# Design review: a minibinder against a TIGR02391 family protein

The target was a TIGR02391 family protein from Gammaproteobacteria.

Target sequence: MEEFKKLVEITELDKKHQLLSRVTGYVPDLNKTHEALSEVTLNDEVPEHIRGQFNVVKNMGLYCYFFYALAPEVQLKTYTIIESALRLKAENAGIYGQKNRPLMLKKLLTHAVDKGWVTDGGFRHIDNPNSANEWCRSMINVISSLRNSQAHGSSLLVPDFYHHICVCADFLNQLYPKQVRI

Starting binder sequence: MFSFSLATKEEKKKARKRLVKTLRKLSKKRGINFEDYKSEKNFEKKFKNPGPPELAELSKLFRKVEKELEKQ

This is the structural model for those sequences.
């Protein structure tokens, strides 16, 4: 059960981190976390509003050190950012559903993979990407499922906030690749 | 929740070993089924690149471990 923190606790490593370190031997390091997050960057081509939201989620990730239960919220925020970026890119490309209505998120994600906007090769966590884009296709189902659960109790997922932030950046940088200079 | 991607390769290896050891103790003491966690090798293969079902299973496992540790 999550309790509202006392003032003296808000600047300390969250007790859940301490509990889990007894099982795993891993202790979060705030300096290493900040350094790692600082290295996760977006292409200049990513729109300003999306960039702003990405900076919010990086800050949320940093504060998971102090508040372990924030990590599922990071995961949800990254999916919200991805959806916003997809809708903007689809609108700018003139991609709509029946009767010029906006496409549902699952269809937007499917279009992104089918058009090659995102591929397994663009994600840093994938060791052996393949032309079938199996990871990207599985991600469509993950994001769609979380939309239905709307984070009610579904936060039972073990969100690796750093992983999700990296996935978000890799997704966004594929949607908005660096311009080729000639 | 557990931010494993920030751990070094050595930290991940230590964490996997300690978790499997803890699970074996809990299995003997509490009758917890852990056939999918028979060894460090099987644990690593299952959770190296987890999808949603594996993440849900891992979350459930950590919550169970947390409950058992709080009893001590």
């Amino acid at each position: 059960m999550e309790e509202f923190k006392k003032l003296v606790e808000i600047t300390e490593l969250d007790k859940k981190h301490q509990l889990l370190s007894r099982v795993t031997g891993y202790v979060p390091d705030l300096n290493k976390t900040h350094e790692a997050l600082s290295e996760v960057t977006l292409n200049d081509e990513v729109p300003e509003h999306i960039r702003g939201q990405f900076n919010v989620v990086k800050n949320m990730g940093l504060y998971c050190y102090f508040f372990y239960a924030l990590a599922p919220e990071v995961q949800l925020k990254t999916y919200t950012i991805i959806e916003s970026a997809l809708r903007l890119k689809a609108e700018n490309a003139g991609i709509y559903g029946q009767k010029n209505r906006p496409l549902m998120l699952k269809k937007l994600l499917t279009h992104a993979v089918d058009k090659g906007w995102v591929t397994d090769g663009g994600f840093r966590h994938i060791d052996n990407p393949n032309s079938a884009n199996e990871w990207c296709r599985s991600m469509i189902n993950v994001i769609s499922s979380l939309r239905n659960s709307q984070a009610h109790g579904s936060s039972l997922l073990v969100p690796d906030f750093y992983h999700h932030i990296c996935v978000c950046a890799d997704f966004l940088n594929q949607l908005y690749p660096k311009q080729v200079r000639i | 929740m557990f931010s494993f991607s920030l751990a070094t390769k050595e930290e991940k290896k230590k964490a996997r070993k300690r978790l499997v050891k803890t699970l074996r103790k809990l299995s003997k003491k509490r009758g917890i089924n852990f056939e999918d966690y028979k060894s460090e090798k099987n644990f690593e293969k299952k959770f190296k690149n987890p999808g949603p079902p594996e993440l849900a299973e891992l979350s459930k496992l950590f919550r169970k471990v947390e409950k058992e540790l709080e009893k001590q």

All structures and binding effects described here were predicted by computation, not measured.

## Trial 1: Lys38→Gln and Asn49→Lys

Against the target, the Lys38→Gln, Asn49→Lys variant was predicted to perform on par with the starting design, which remained the reference. Both mutations lay in binder loops, and position 38 had no lasting target contact in either form. Asn49 had only grazed the target's His125, whereas Lys49 formed a salt bridge with Asp127. The new charge pair brought no net benefit.

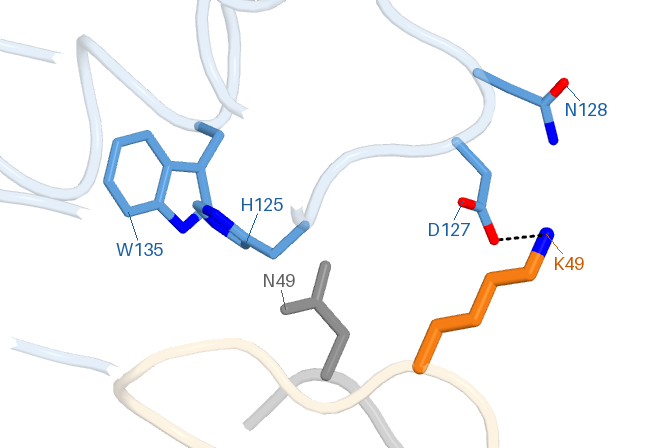
Asn49→Lys, with the old side chain in gray, the new one in orange, and target residues His125, Asp127, Asn128 and Trp135 in blue. The close-ups each come from a single predicted structure, whose polar contacts are dashed; the text follows the consensus of the predictions, so the two can differ.

## Trial 2: Glu11→Phe and Glu66→Tyr

By the model's reckoning, the Glu11→Phe, Glu66→Tyr variant was a weaker binder than the reference, and it was dropped. Glu11, in the binder's first helix, had rested against target Tyr26, while Glu66, in the third, had brushed target Lys16 and Leu19. The variant could not be placed reliably on the target, so no contacts showed which aromatic was responsible.

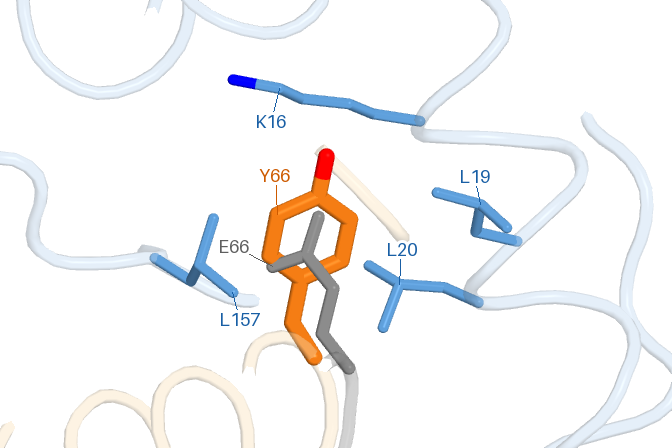
Glu66→Tyr with target Lys16, Leu19, Leu20 and Leu157.

## Trial 3: Phe2→Pro, Ser3→Tyr and Leu55→Arg

Predicted affinity increased following Phe2→Pro, Ser3→Tyr and Leu55→Arg, and this variant became the reference. In the binder's N-terminal loop, Pro2 gave up phenylalanine's contacts with target Thr24 and Tyr26. Ser3 had hydrogen-bonded to target Asp160; Tyr3 instead lay against Leu20, Tyr68 and Pro159 and bonded to Tyr68.

In the third helix, Leu55 had hardly reached the target, but Arg55 formed a salt bridge with Asp160 and a hydrogen bond to His163. A long cationic side chain plausibly suited that acidic spot, although the three mutations shared the credit.

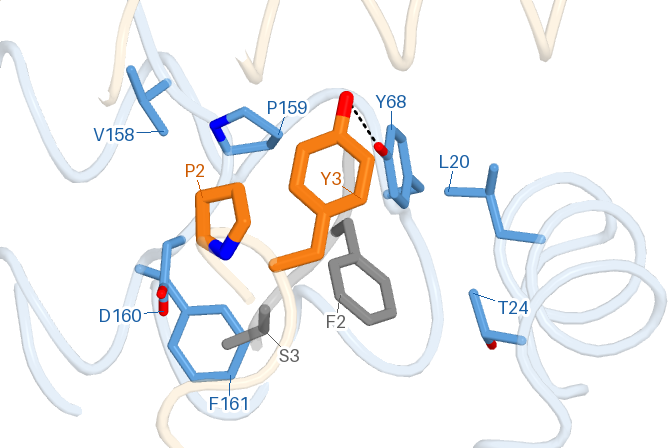
Ser3→Tyr and Phe2→Pro with target residues including Leu20, Thr24, Tyr68, Pro159 and Asp160.

## Trial 4: Tyr3→Trp and Gln72→Val

Where Tyr3→Trp and Gln72→Val were made, modelled affinity was preserved, and the reference stood. Trp3 left tyrosine's site for target Thr24 and Tyr26, which binder Phe4 stopped touching, so one aromatic apparently stood in for another. Position 72, the binder's C-terminus, made no consistent contact before or after.

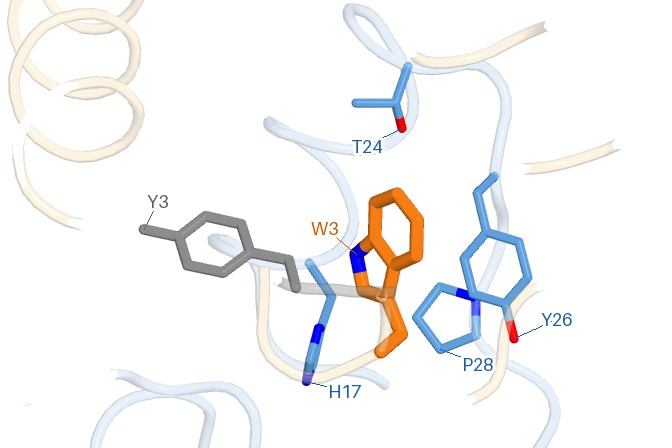
Tyr3→Trp, with the old binder laid onto the new pose, beside target His17, Thr24, Tyr26 and Pro28.

## Trial 5: Ser5→His and Leu69→Val

The Ser5→His, Leu69→Val variant performed worse than the reference in the prediction and was set aside. Ser5, in the N-terminal loop, had hydrogen-bonded to target Asp160 through both backbone and side chain, and to the backbone of His163. His5 kept the side-chain bond to Asp160 but lost the others, suggesting that a small hydroxyl fitted better. Val69, in the third helix, retained leucine's contacts with target Leu19 and Val23, though its shorter reach may also have mattered.

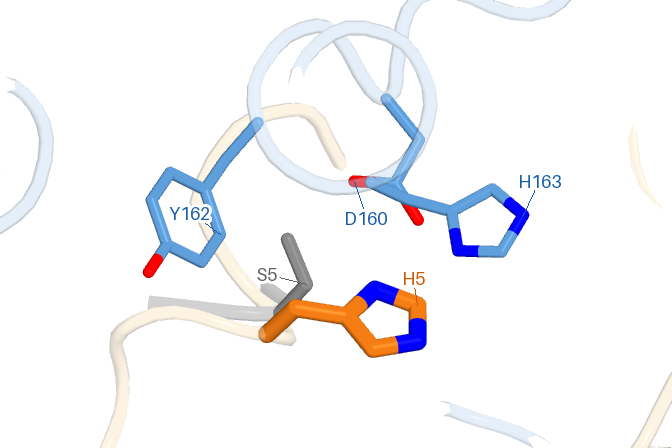
Ser5→His with target Asp160, Tyr162 and His163.

## Trial 6: Arg63→Val and Glu66→Asn

The model rated the Arg63→Val, Glu66→Asn variant as good a binder as the reference, which was retained. In the third helix, Val63 lost arginine's hydrogen bond to the backbone of target Leu157. Glu66, which in this reference touched target Leu19 and formed a salt bridge with Lys16, gave way to an asparagine bonded to Tyr68. Either the lost contacts were worth little or new ones offset them.

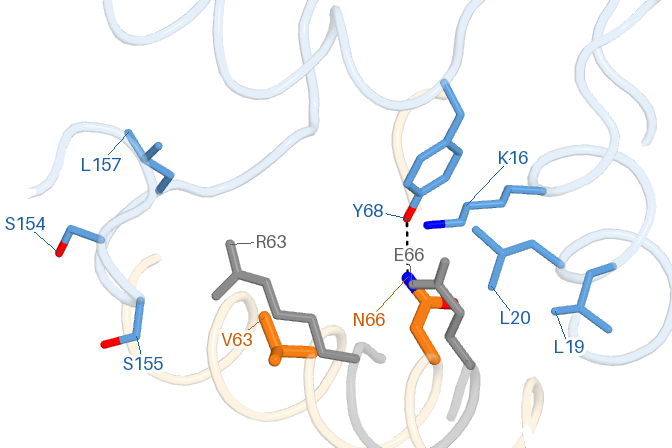
Glu66→Asn and Arg63→Val with target residues including Lys16, Leu19, Tyr68 and Leu157.

## Trial 7: Phe4→Leu and Arg63→Leu

Computed affinity was maintained following Phe4→Leu and Arg63→Leu, and neither was carried forward. Leu4 covered target Thr24 and Tyr26 as phenylalanine had, so this loop position seemed not to need a ring. Leu63 made no stable contact, and the bond to target Leu157 again appeared dispensable.

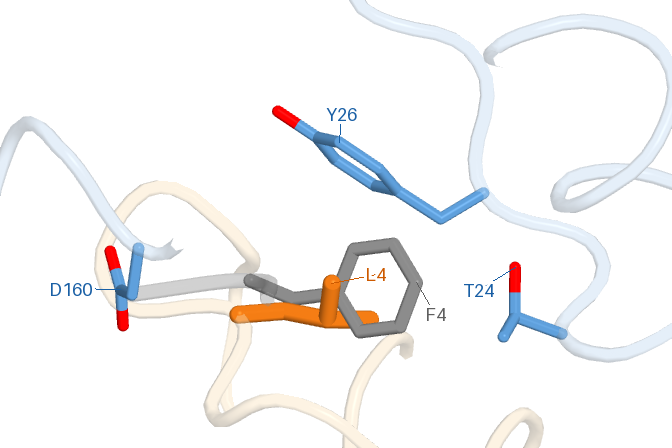
Phe4→Leu with target Thr24, Tyr26 and Asp160.

## Trial 8: Tyr3→Arg and Leu19→Met

With Tyr3→Arg and Leu19→Met, the binder's predicted affinity slipped, and the reference held. Arg3 abandoned tyrosine's contacts with target Leu20, Tyr68 and Pro159, hydrogen-bonding instead to His17 and the Tyr26 backbone. In the first helix, binder Met19 pressed more firmly on target Val23. The new bonds may not have repaid the loss of an aromatic ring and the partial burial of a charge, but neither mutation was tested alone.

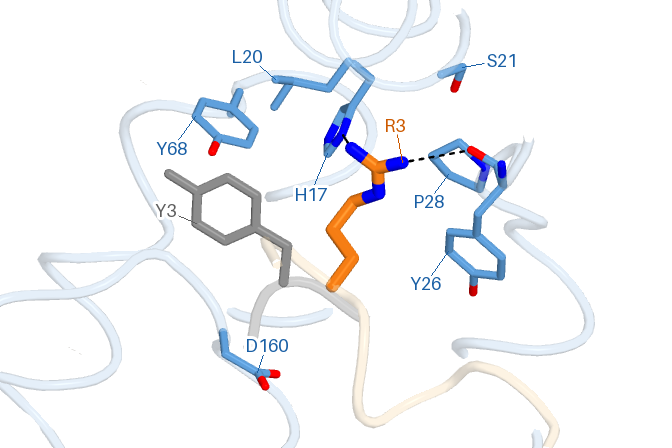
Tyr3→Arg with target residues including His17, Leu20, Tyr26, Pro28 and Tyr68.

## Trial 9: Leu6→Phe and Leu69→Lys

The Leu6→Phe, Leu69→Lys variant was predicted to perform far worse than the reference and was discarded. Loop residue Leu6 had nestled among target Thr33, Phe161 and Tyr162, and Leu69 had covered target Leu19 and Val23. No dependable binding arrangement emerged for the variant. A rigid ring may have crowded the first site, or a charge disrupted the second, hydrophobic one.

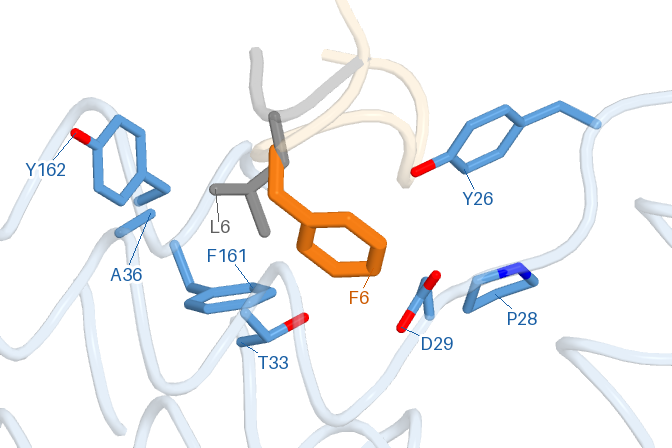
Leu6→Phe with target residues including Thr33, Ala36, Phe161 and Tyr162.

## Trial 10: Ala7→Met and Phe62→Trp

By the model's estimate, the Ala7→Met, Phe62→Trp variant was a stronger binder than the reference, and replaced it. Loop residue Met7 touched target Tyr26, as alanine had. In the third helix, Phe62 had only skimmed target Leu20, whereas Trp62 spread across Leu20, Val23 and Thr24 and hydrogen-bonded to Tyr68. The indole's broad face and NH donor offered the likelier explanation, though Met7 may have helped. Nearby, binder Tyr3 exchanged target Tyr68 for His17, while Pro2 gained Tyr68 and Ala71.

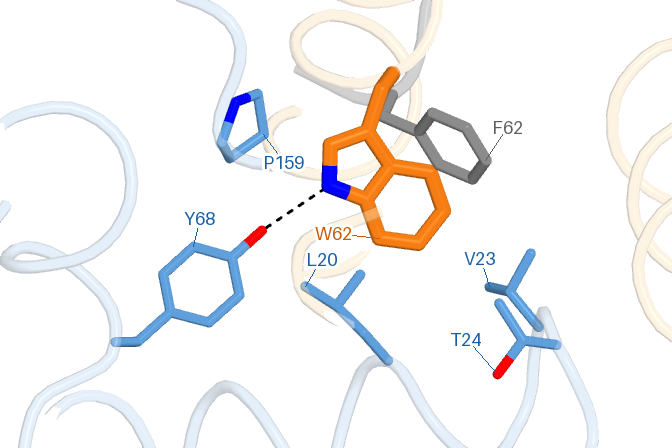
Phe62→Trp with target Leu20, Val23, Thr24, Tyr68 and Pro159.

## Trial 11: Phe4→Met and Glu66→Met

Modelled affinity rose following Phe4→Met and Glu66→Met, and both entered the reference. Position 4 by then made only glancing contact with target Asp160, as either residue. Glu66 had lain against target Leu20 and bonded to Tyr68; Met66 settled against Lys16, Leu19 and Tyr68. A flexible, uncharged chain probably suited this largely nonpolar patch, although its effect was not isolated.

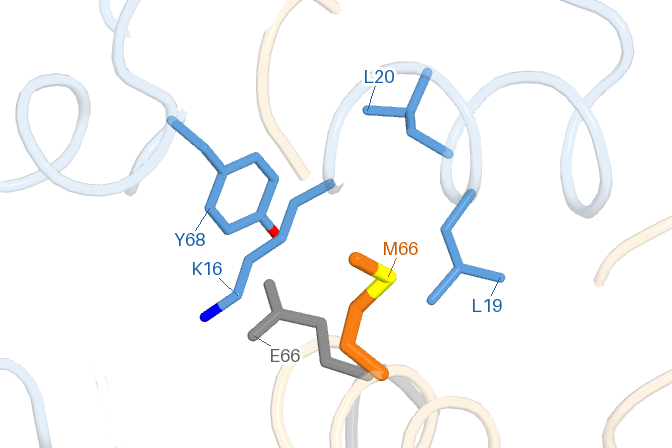
Glu66→Met with target Lys16, Leu19, Leu20 and Tyr68.

## Trial 12: Pro2→Ile, Arg18→Pro and Arg55→Pro

Where Pro2→Ile, Arg18→Pro and Arg55→Pro were made, predicted affinity fell sharply, and the variant was rejected. The binder shifted on the target, though Ile2 kept much of proline's site. Pro18 lost arginine's hydrogen bond to the backbone of target Arg22, and Pro55 lost the links to Asp160 and His163. Both new prolines sat in helices, which proline tends to distort, so structural damage may have compounded those losses.

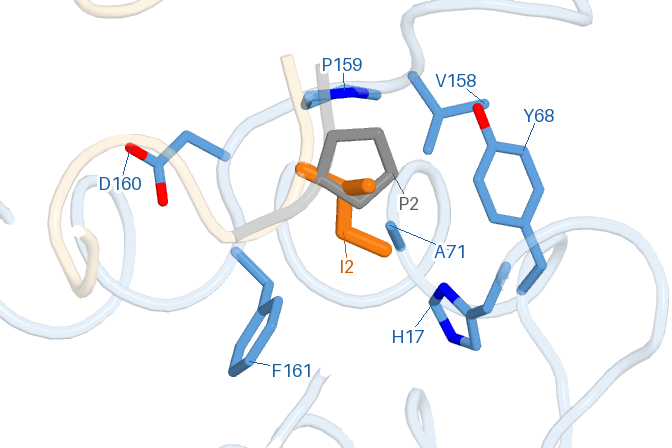
Pro2→Ile with target residues including His17, Tyr68, Ala71, Val158 and Phe161.

## Trial 13: Tyr3→Gly and Ala56→Val

The Tyr3→Gly, Ala56→Val variant was computed to perform worse than the reference and was not kept. Tyr3 had lain among target His17, Tyr26, Pro28 and Phe161, bonding to the Tyr65 backbone. Glycine left only faint contacts and probably loosened the loop. In the third helix, Val56 met target Leu156 more fully than alanine had, making the missing ring the likelier cause.

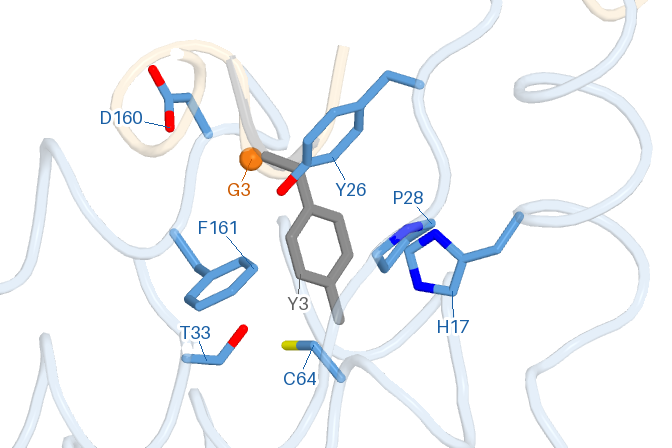
Tyr3→Gly with target residues including His17, Tyr26, Pro28 and Phe161.

## Trial 14: Leu6→Met, Leu19→Ile and Arg63→Lys

The model judged the Leu6→Met, Leu19→Ile, Arg63→Lys variant a weaker binder than the reference, which stayed in place. Met6 kept target Thr33 and Tyr162 but lost Phe161, and binder Ile19 picked up Thr24. Arg63 had bonded to the backbones of target Ser154, Ser155 and Leu157, while Lys63 reached only Ser154. Binder Trp62 also lost its bond to target Tyr68. Since earlier variants had tolerated losing Arg63, suspicion fell more on the other two mutations.

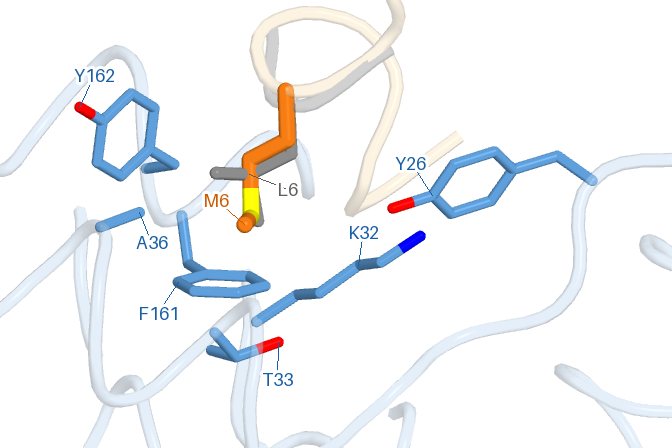
Leu6→Met with target residues including Thr33, Phe161 and Tyr162.

## Trial 15: Asn33→Asp and Ala56→Val

Predicted affinity increased following Asn33→Asp and Ala56→Val, and both were kept. Binder loop position 33 had no persistent target contact either way, while Val56 again leaned on target Leu156. That added hydrophobic contact was the visible explanation, though an indirect effect of Asp33 could not be excluded. The result also pointed to Gly3 as the liability in trial 13.

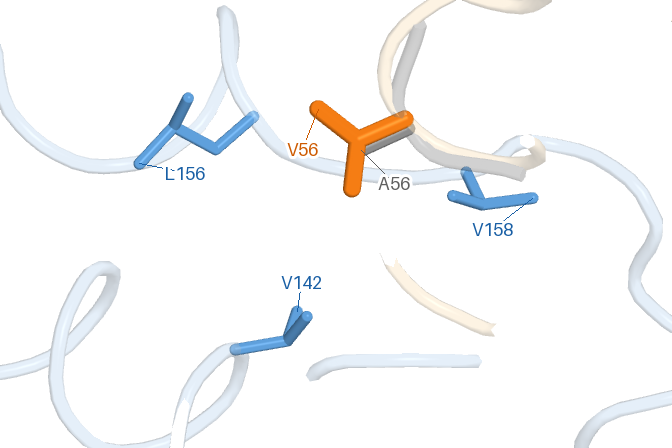
Ala56→Val with target Val142, Leu156 and Val158.

## The resulting design

The trial 15 variant was the best overall, with a confidently modelled interface and far better predicted binding than the start. It carried Phe2→Pro, Ser3→Tyr, Phe4→Met, Ala7→Met, Asn33→Asp, Leu55→Arg, Ala56→Val, Phe62→Trp and Glu66→Met.

Final binder sequence: MPYMSLMTKEEKKKARKRLVKTLRKLSKKRGIDFEDYKSEKNFEKKFKNPGPPERVELSKLWRKVMKELEKQ

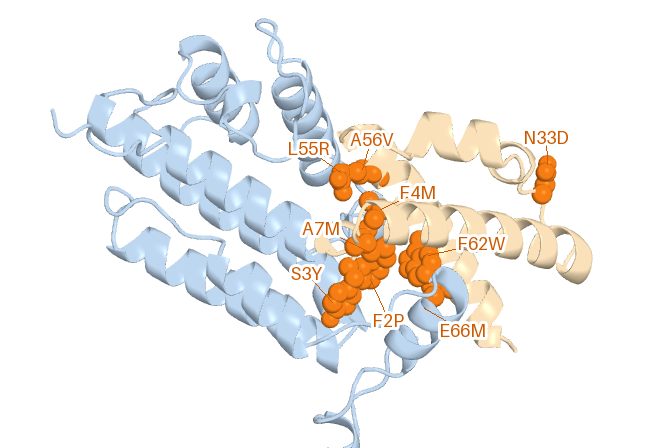
The whole final complex, with the target in pale blue, the binder in pale orange, and side chains that differ from the start as orange spheres.

## What this target wanted from a binder

Because mutations always came in groups, preferences at single positions remained inferences. In the binder's N-terminal loop, the predictions favored proline at 2 against target Tyr68 and Ala71, an aromatic at 3, a small hydroxyl at 5 for Asp160 and His163, and leucine at 6 among Thr33, Phe161 and Tyr162.

Along the helices, they favored arginine at 18 for the target backbone around Arg22 and at 55 for Asp160. The other preferences were mostly hydrophobic: valine at 56 on target Leu156, tryptophan at 62 across Leu20, Val23 and Thr24, and methionine at 66 and leucine at 69 over Leu19. Binder positions 4, 38, 49 and 72 appeared tolerant, as did 63 toward valine or leucine.

The predictions disfavored variants with glycine or arginine at 3, histidine at 5, replacements for Leu6 or Leu69, or aromatics at both 11 and 66. The largest predicted losses came from the variant pairing phenylalanine at 6 with lysine at 69, and the one placing prolines in the binder's helices.